Side-chain choices in a nanobody against a Helicobacter plasmid stabilization protein

The target is a plasmid stabilization protein from an unclassified Helicobacter, and the sequence used here may be just one domain of it. The modelled binding site combines a strand near its amino terminus with neighbouring helices, which offer a mix of hydrophobic, polar and charged side chains.

Target sequence: MQLLITDRFEYELSRILVFIAKNNPQNAIDFKNSLMIKLQNTISMPYACRISAKFNQENIREFIFKGYTIIYKITENIELLGIYRDNIWGS

The binder is a nanobody of 123 residues, with loops CDR1, CDR2 and CDR3 set on an antibody framework.

Starting sequence: EVQLVESGGGVVQPGGSLRLSCAASGFTFSSYYMYWYRQAAGIERELIAAIDRDGETLYVDSVKGRFTISRDNSENTMYLQMNSLRAEDTGLYYCARFRRILTSPNADAIYIWGQGTLVTVSS

This is the structural model for those sequences.
């Protein structure tokens, strides 16, 4: 099982890292490193996280990491759909 | 094979300018976001600028207004124009691209990296 990175996830993560680096570049480095560890653990147990209330599909899961919501889809692989601050997904 | 090759580094005095290039091959360059990172001695690589497929740019505060990232999709090349250089800009400068598929996610595995080009700002 592999992680698949979407354009939306890439866009959102890059902006978060720049935001966090504004106060201390080391915090952005730590955020990225810790997120990668969390994602590695999620690959080993992909159904352990809660079903995303936004999509309400059993194969779309989410977790909270340092105040951000990570949402992903489970198929033969894990597709990272987005990372955002606890806001309503889309309009 | 995906390859990223940086060039244009050198020694400059404070206040000087350099233009870095990142030549890309082995993938559809126009379909990918591209990044510049830098690494000072004893520090992990830090993101400094990004450019999306449509040419929209993102900068960290320490370089905003002084550095300009750009891309030429017809030449498969990304650039970093560095103006008003300071001593703290000294380091190895890397271009990078996200991996779309990860088999073992760790911090450095999220990107494909170039070899780096050295920028030294000294009087």
């Amino acid at each position: 099982m592999q992680l698949l990175i979407t354009d939306r996830f890439e866009y959102e993560l890059s902006r978060i890292l720049v935001f966090i680096a504004k106060n201390n570049p080391q915090n952005a480095i730590d955020f990225k490193n810790s997120l990668m560890i969390k994602l590695q653990n999620t690959i080993s147990m992909p159904y352990a996280c809660r079903i995303s209330a936004k999509f309400n599909q059993e194969n779309i899961r989410e977790f909270i990491f340092k105040g951000y919501t990570i949402i992903y889809k489970i198929t033969e692989n894990i597709e990272l759909l987005g990372i955002y601050r606890d806001n309503i997904w889309g309009s | 094979e995906v390859q990223l090759v940086e060039s244009g580094g050198g020694v400059v005095q404070p206040g000087g300018s350099l233009r870095l290039s990142c030549a890309a091959s082995g993938f559809t360059f126009s379909s990918y976001y591209m990044y510049w990172y830098r690494q000072a001695a004893g520090i992990e690589r830090e993101l400094i600028a990004a450019i999306d497929r449509d040419g929209e740019t993102l900068y960290v505060d320490s370089v905003k207004g002084r550095f300009t990232i750009s891309r030429d999709n017809s030449e498969n090349t990304m650039y970093l124009q560095m103006n008003s250089l300071r001593a703290e800009d000294t380091g190895l400068y890397y271009c990078a691209r996200f991996r779309r598929i990860l088999t073992s996610p760790n911090a450095d595995a999220i990107y494909i990296w170039g070899q780096g080009t050295l920028v030294t700002v000294s009087s």

Residues are numbered sequentially along each chain, not by an antibody convention. Every structure here is a computed model, and every verdict on binding is a prediction drawn from it rather than a measurement. Each mutant is made from, and compared with, the best design so far, called the incumbent.

Mutating Tyr33 to Met in CDR1 is predicted to benefit binding. Both side chains rest against the target's helical Glu10 and Tyr11, so the contacts alone don't explain the gain. A flexible methionine may simply settle against the helix more easily than a rigid ring. This mutant becomes the incumbent.

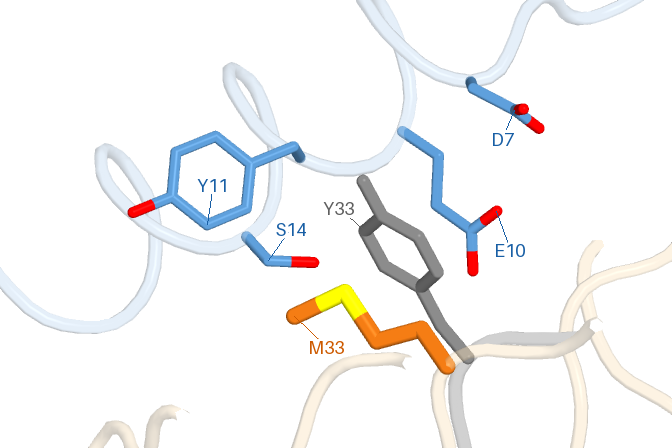
Tyr33 to Met, with the old side chain in gray, the new one in orange, and target residues Asp7, Glu10, Tyr11 and Ser14 in blue. Here and below, any dashes link polar atoms that lie close in one sampled model; a bond that most other predictions lack is treated as absent in the text.

Leu102 to Asn in CDR3 is predicted to reduce affinity relative to the incumbent. The backbone hydrogen bond to the target's Leu3 survives, but leucine's packing against Leu3 and Ile5 is gone. Asparagine is similar in size but polar, which probably makes it a poor partner for this greasy stretch of strand. Leu102 stays.

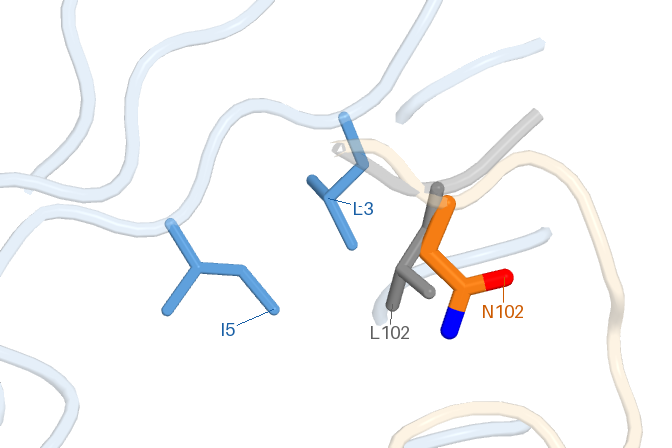
Leu102 to Asn, beside the target's Leu3 and Ile5.

Computationally, the binder carrying Phe98 to Met in CDR3 binds better than the incumbent. Methionine keeps the ring's contacts with the target's Ile5 and Glu10, and the binder's Ile110 now reaches Ile5 too. A slimmer side chain may let the loop fit more closely around the strand. Met98 is carried forward alongside Met33.

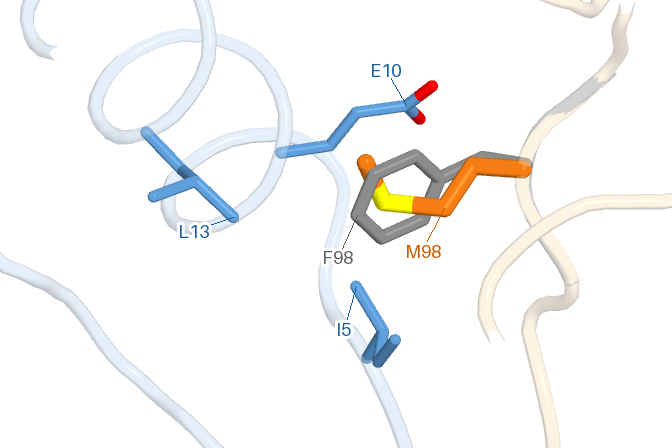
Phe98 to Met, with target residues Ile5, Glu10 and Leu13.

The predicted effect of Tyr35 to Asn in CDR1 is detrimental. Tyrosine lies against the target's Glu10 and hydrogen bonds to both Glu10 and Ser14, whereas asparagine makes no lasting contact, presumably because it is too short. The binder also shifts position, and its Ala107 leaves the target's Asn33. Tyr35 is kept.

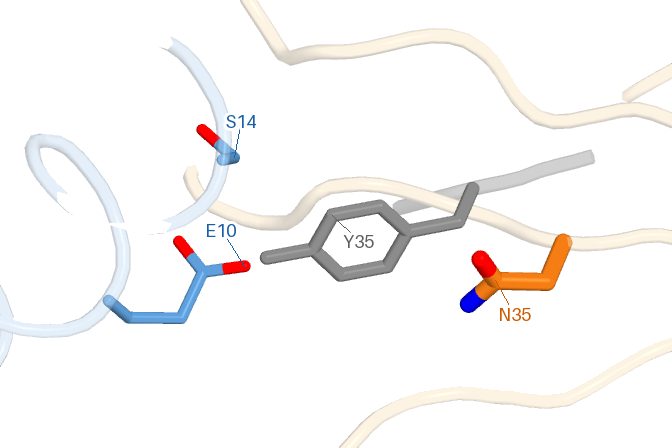
Tyr35 to Asn, shown with the target's Glu10 and Ser14.

The binder bearing Arg99 to Phe in CDR3 is expected to engage the target less tightly than the incumbent does. Either residue only grazes the target's Ile5, but elsewhere the binder's Thr103 loses the target's Gln2, and its Ile110 loses Ile5. The cost may be indirect, through a change in loop shape. Arg99 remains.

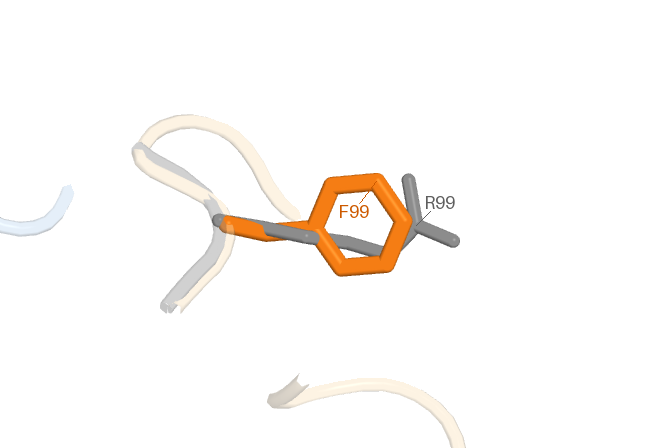
Arg99 to Phe, with no target residue near enough to be drawn.

For binding, Leu58 to Tyr in CDR2 is computed to be detrimental. Leucine sits against Ser14, Arg15 and Val18 on the target helix, and tyrosine keeps only Arg15 and Val18. Other binder residues pick up contacts with Ser14, Val18 and Ala21, but Met33 and Tyr35 stop packing against the target's Glu10. The larger ring seems to disturb the fit along the helix, and the mutation is dropped.

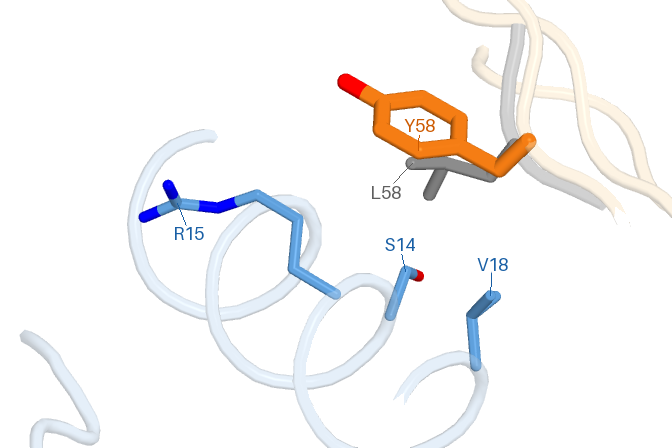
Leu58 to Tyr, alongside target residues Ser14, Arg15 and Val18.

Arg100 to Ile in CDR3 is predicted to be very harmful to binding. Arginine forms a salt bridge with the target's Asp7 while its backbone hydrogen bonds to that of Ile5. Isoleucine gives up both in a shifted pose, instead touching the target's Ile5, Phe9, Glu10 and Leu13 and making a backbone hydrogen bond to Glu10. The binder's Tyr35 also loses its hold on Glu10. The added hydrophobic contact apparently cannot replace the lost polar pairings, so the incumbent stands.

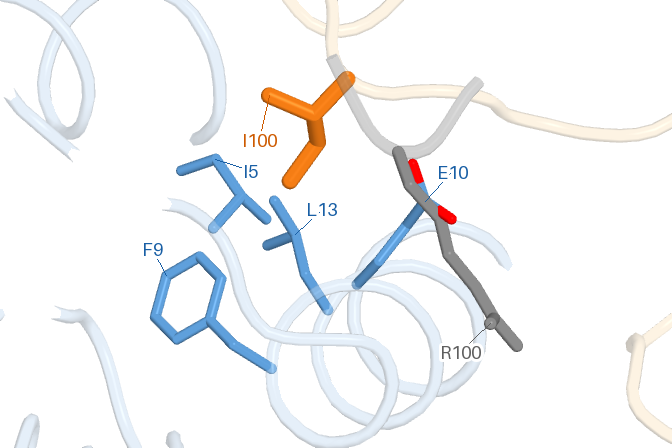
Arg100 to Ile, with the old binder laid onto the new pose beside the target's Ile5, Phe9, Glu10 and Leu13.

Arg100 to Pro is predicted to reduce affinity sharply compared with the incumbent. The model finds no reliable placement for this mutant, so any explanation rests on chemistry. Proline has neither a charge to offer the target's Asp7 nor a backbone amide hydrogen to donate, and its ring may bend the loop away from the strand. It is set aside.

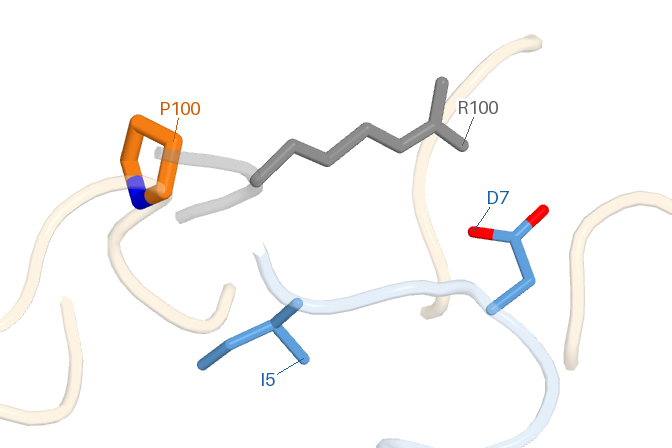
Arg100 to Pro, shown with target residues Ile5 and Asp7.

Computationally, the binder carrying Arg100 to Gly binds far worse than the incumbent. Glycine preserves the backbone hydrogen bond with the target's Ile5 but has no side chain to reach Asp7. Backbone pairing alone therefore looks insufficient, although glycine's flexibility may add to the cost of the missing salt bridge. Arginine stays.

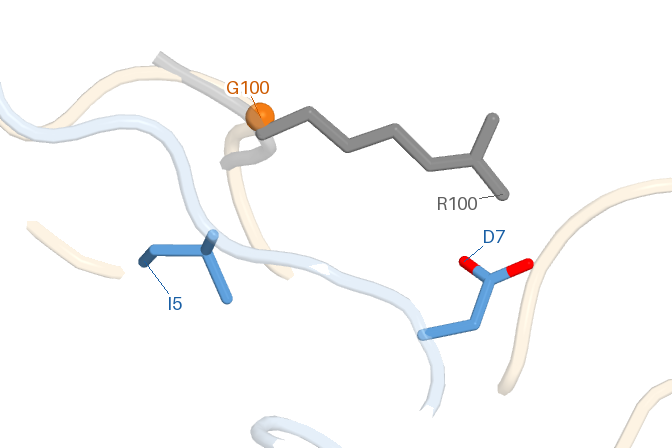
Arg100 to Gly, with the target's Ile5 and Asp7.

The modelled effect of Tyr35 to Phe on binding is strongly detrimental. Only a hydroxyl is removed, but the hydrogen bonds to the target's Glu10 and Ser14 go with it, leaving the ring leaning on Ser14. The binder's Met33 also loses Glu10, and a new salt bridge from its Arg100 to Glu10 does not make up the difference. This points to the hydroxyl as a key part of Tyr35, which is retained.

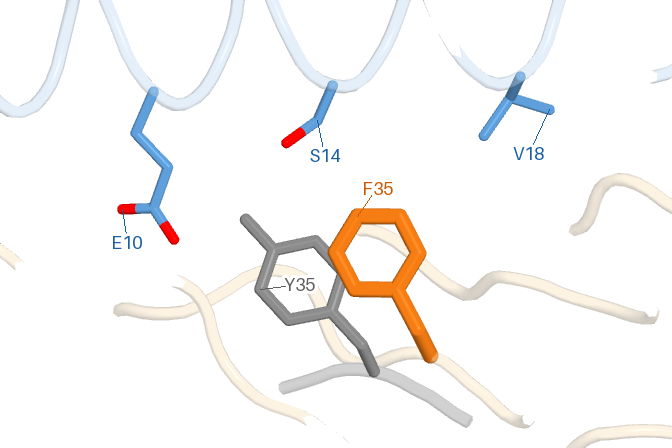
Tyr35 to Phe, with target residues Glu10, Ser14 and Val18.

The binder bearing Arg100 to Tyr is predicted to hold the target less tightly than the incumbent does. Tyrosine keeps the backbone bond to the target's Ile5, lies against Ile5 and Glu10, and hydrogen bonds to Glu10. That may be why it costs less than isoleucine, proline or glycine. Still, the salt bridge to Asp7 is missing, and the incumbent is unchanged.

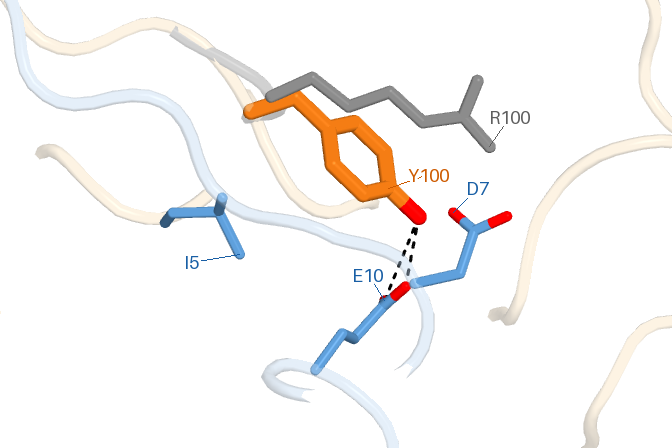
Arg100 to Tyr, beside the target's Ile5, Asp7 and Glu10.

For binding, Tyr35 to Ala is predicted to be severely detrimental. No trustworthy pose emerges, but a methyl group could hardly replace tyrosine's hydrogen bonds to the target's Glu10 and Ser14. The position seems to need both reach and a polar tip, though the contacts don't show why asparagine suffers less than phenylalanine or alanine. Tyr35 stays.

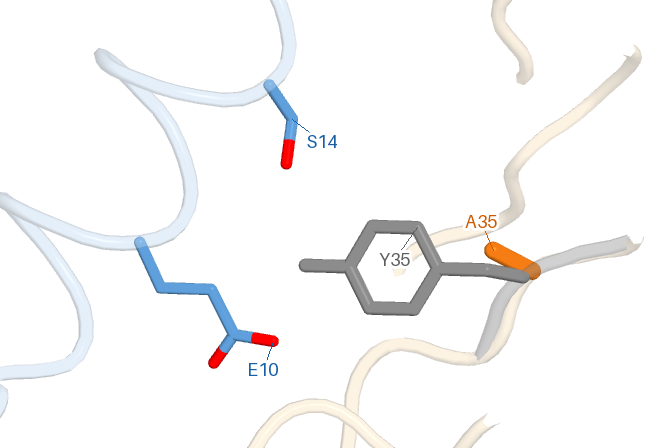
Tyr35 to Ala, with the mutant laid onto the earlier design's pose near the target's Glu10 and Ser14.

Ile110 to Asn in CDR3 is computed to benefit binding. Isoleucine nestles against the target's Ile5 and Met36, while asparagine merely brushes Met36. Elsewhere, however, the binder's framework residues Tyr37 and Glu44 gain hydrogen bonds to the target's Lys32 and Gln26 respectively, and its Leu102 reaches Met36. These gains may outweigh the losses, which include binder Leu58 leaving target Val18 and binder Thr103 leaving target Gln2. Asn110 joins Met33 and Met98 in the incumbent.

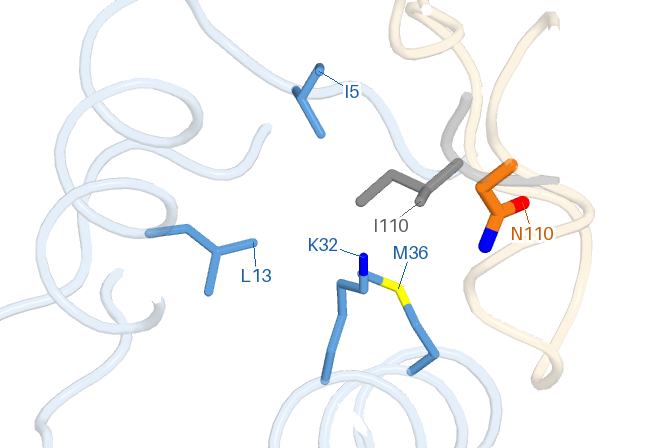
Ile110 to Asn, among target residues Ile5, Leu13, Lys32 and Met36.

Pro105 to Ser in CDR3 is predicted to roughly preserve the incumbent's affinity. Proline touches the target's helical Ile37 and Gln40, and serine keeps only Ile37. Neither the rigid ring nor its contact with Gln40 appears essential. With no clear gain, Pro105 stays.

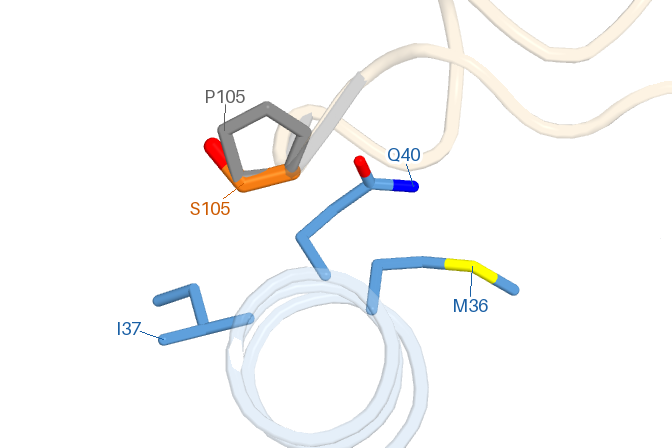
Pro105 to Ser, with the target's Met36, Ile37 and Gln40.

Computationally, the binder carrying Tyr59 to Thr in CDR2 binds less well than the incumbent. This position lies at the fringe, where tyrosine skims the target's Val18 and threonine skims Pro25. Farther off, the binder's Glu44 loses its hydrogen bond to the target's Gln26, and its Leu102 parts from Met36. Tyr59 may help support the binding surface, and it is kept.

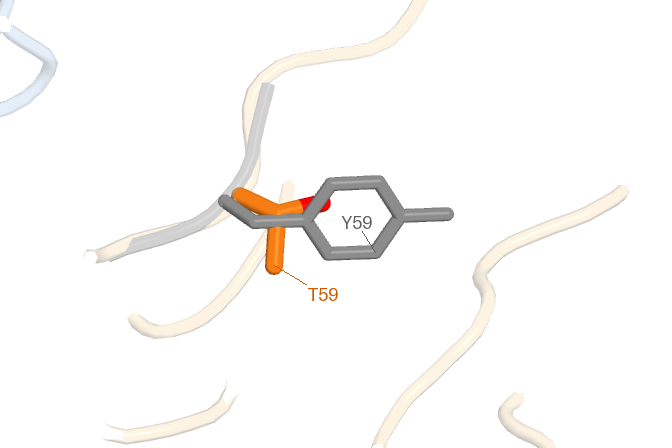
Tyr59 to Thr, with the old binder laid onto the new pose and no target residue close enough to draw.

The predicted effect of Pro105 to Trp on binding is neutral. Despite its bulk, tryptophan meets the same target residues, Ile37 and Gln40, suggesting there is room to spare. The hydrogen bond from binder Glu44 to target Gln26 disappears without evident cost, so it probably contributes little alone. The incumbent keeps proline.

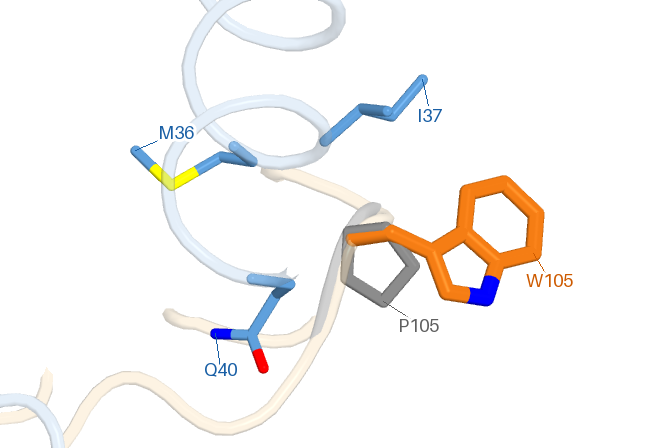
Pro105 to Trp, alongside target residues Met36, Ile37 and Gln40.

The binder bearing Met98 to Ile is expected to engage the target about as tightly as the incumbent does. Both side chains contact the target's Ile5 and Glu10, as phenylalanine does. The position seems to suit a medium-sized hydrophobic residue, whether branched or not. Met98 remains.

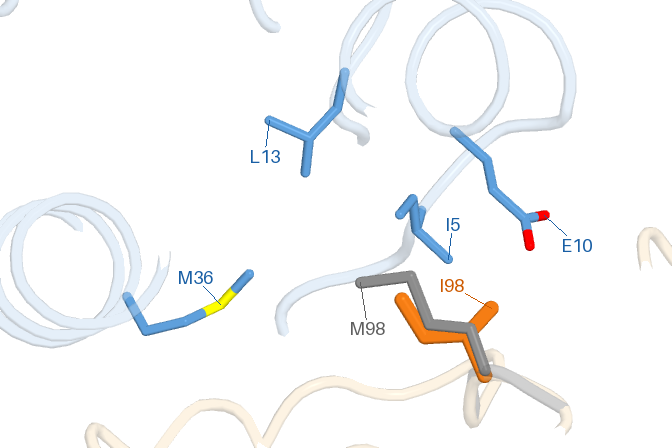
Met98 to Ile, with the target's Ile5, Glu10, Leu13 and Met36.

The best design overall combines Tyr33 to Met, Phe98 to Met and Ile110 to Asn. It is predicted to bind far better than the starting nanobody, and its interface is modelled with confidence.

Final sequence: EVQLVESGGGVVQPGGSLRLSCAASGFTFSSYMMYWYRQAAGIERELIAAIDRDGETLYVDSVKGRFTISRDNSENTMYLQMNSLRAEDTGLYYCARMRRILTSPNADANYIWGQGTLVTVSS

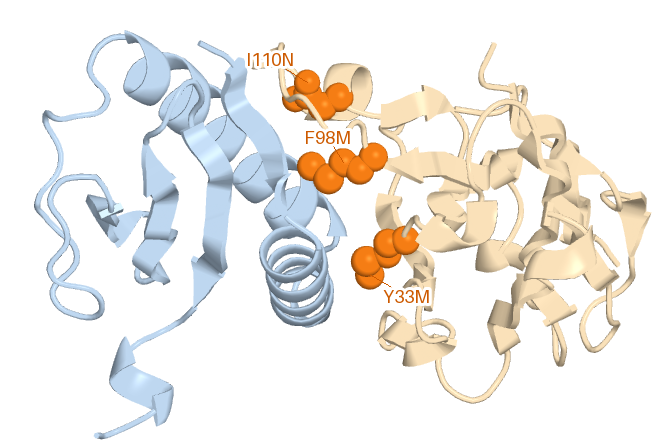
The whole final complex, with the target in pale blue, the binder in pale orange, and side chains that differ from the start as orange spheres.

The predictions favor a binder that anchors itself to this target through specific polar contacts. Binder position 35 wants tyrosine, whose hydroxyl reaches the target's Glu10 and Ser14. Position 100 wants arginine, which combines a salt bridge to the target's Asp7 with backbone pairing to Ile5. Every replacement tried at these positions lowers predicted binding, most of them steeply.

Around those anchors, the models prefer hydrophobic side chains of moderate size: methionine at 33 and leucine at 58 against the helix, with methionine or isoleucine at 98 and leucine at 102 against the strand. Position 110 does better with asparagine than isoleucine, apparently through contacts gained elsewhere, while 105 accepts small and large residues alike. The predictions argue against the aromatic rings tried at 33, 58 and 98, against a polar asparagine at 102, and against treating the binder's Tyr59 and Arg99 as free to change merely because they make so little contact with the target.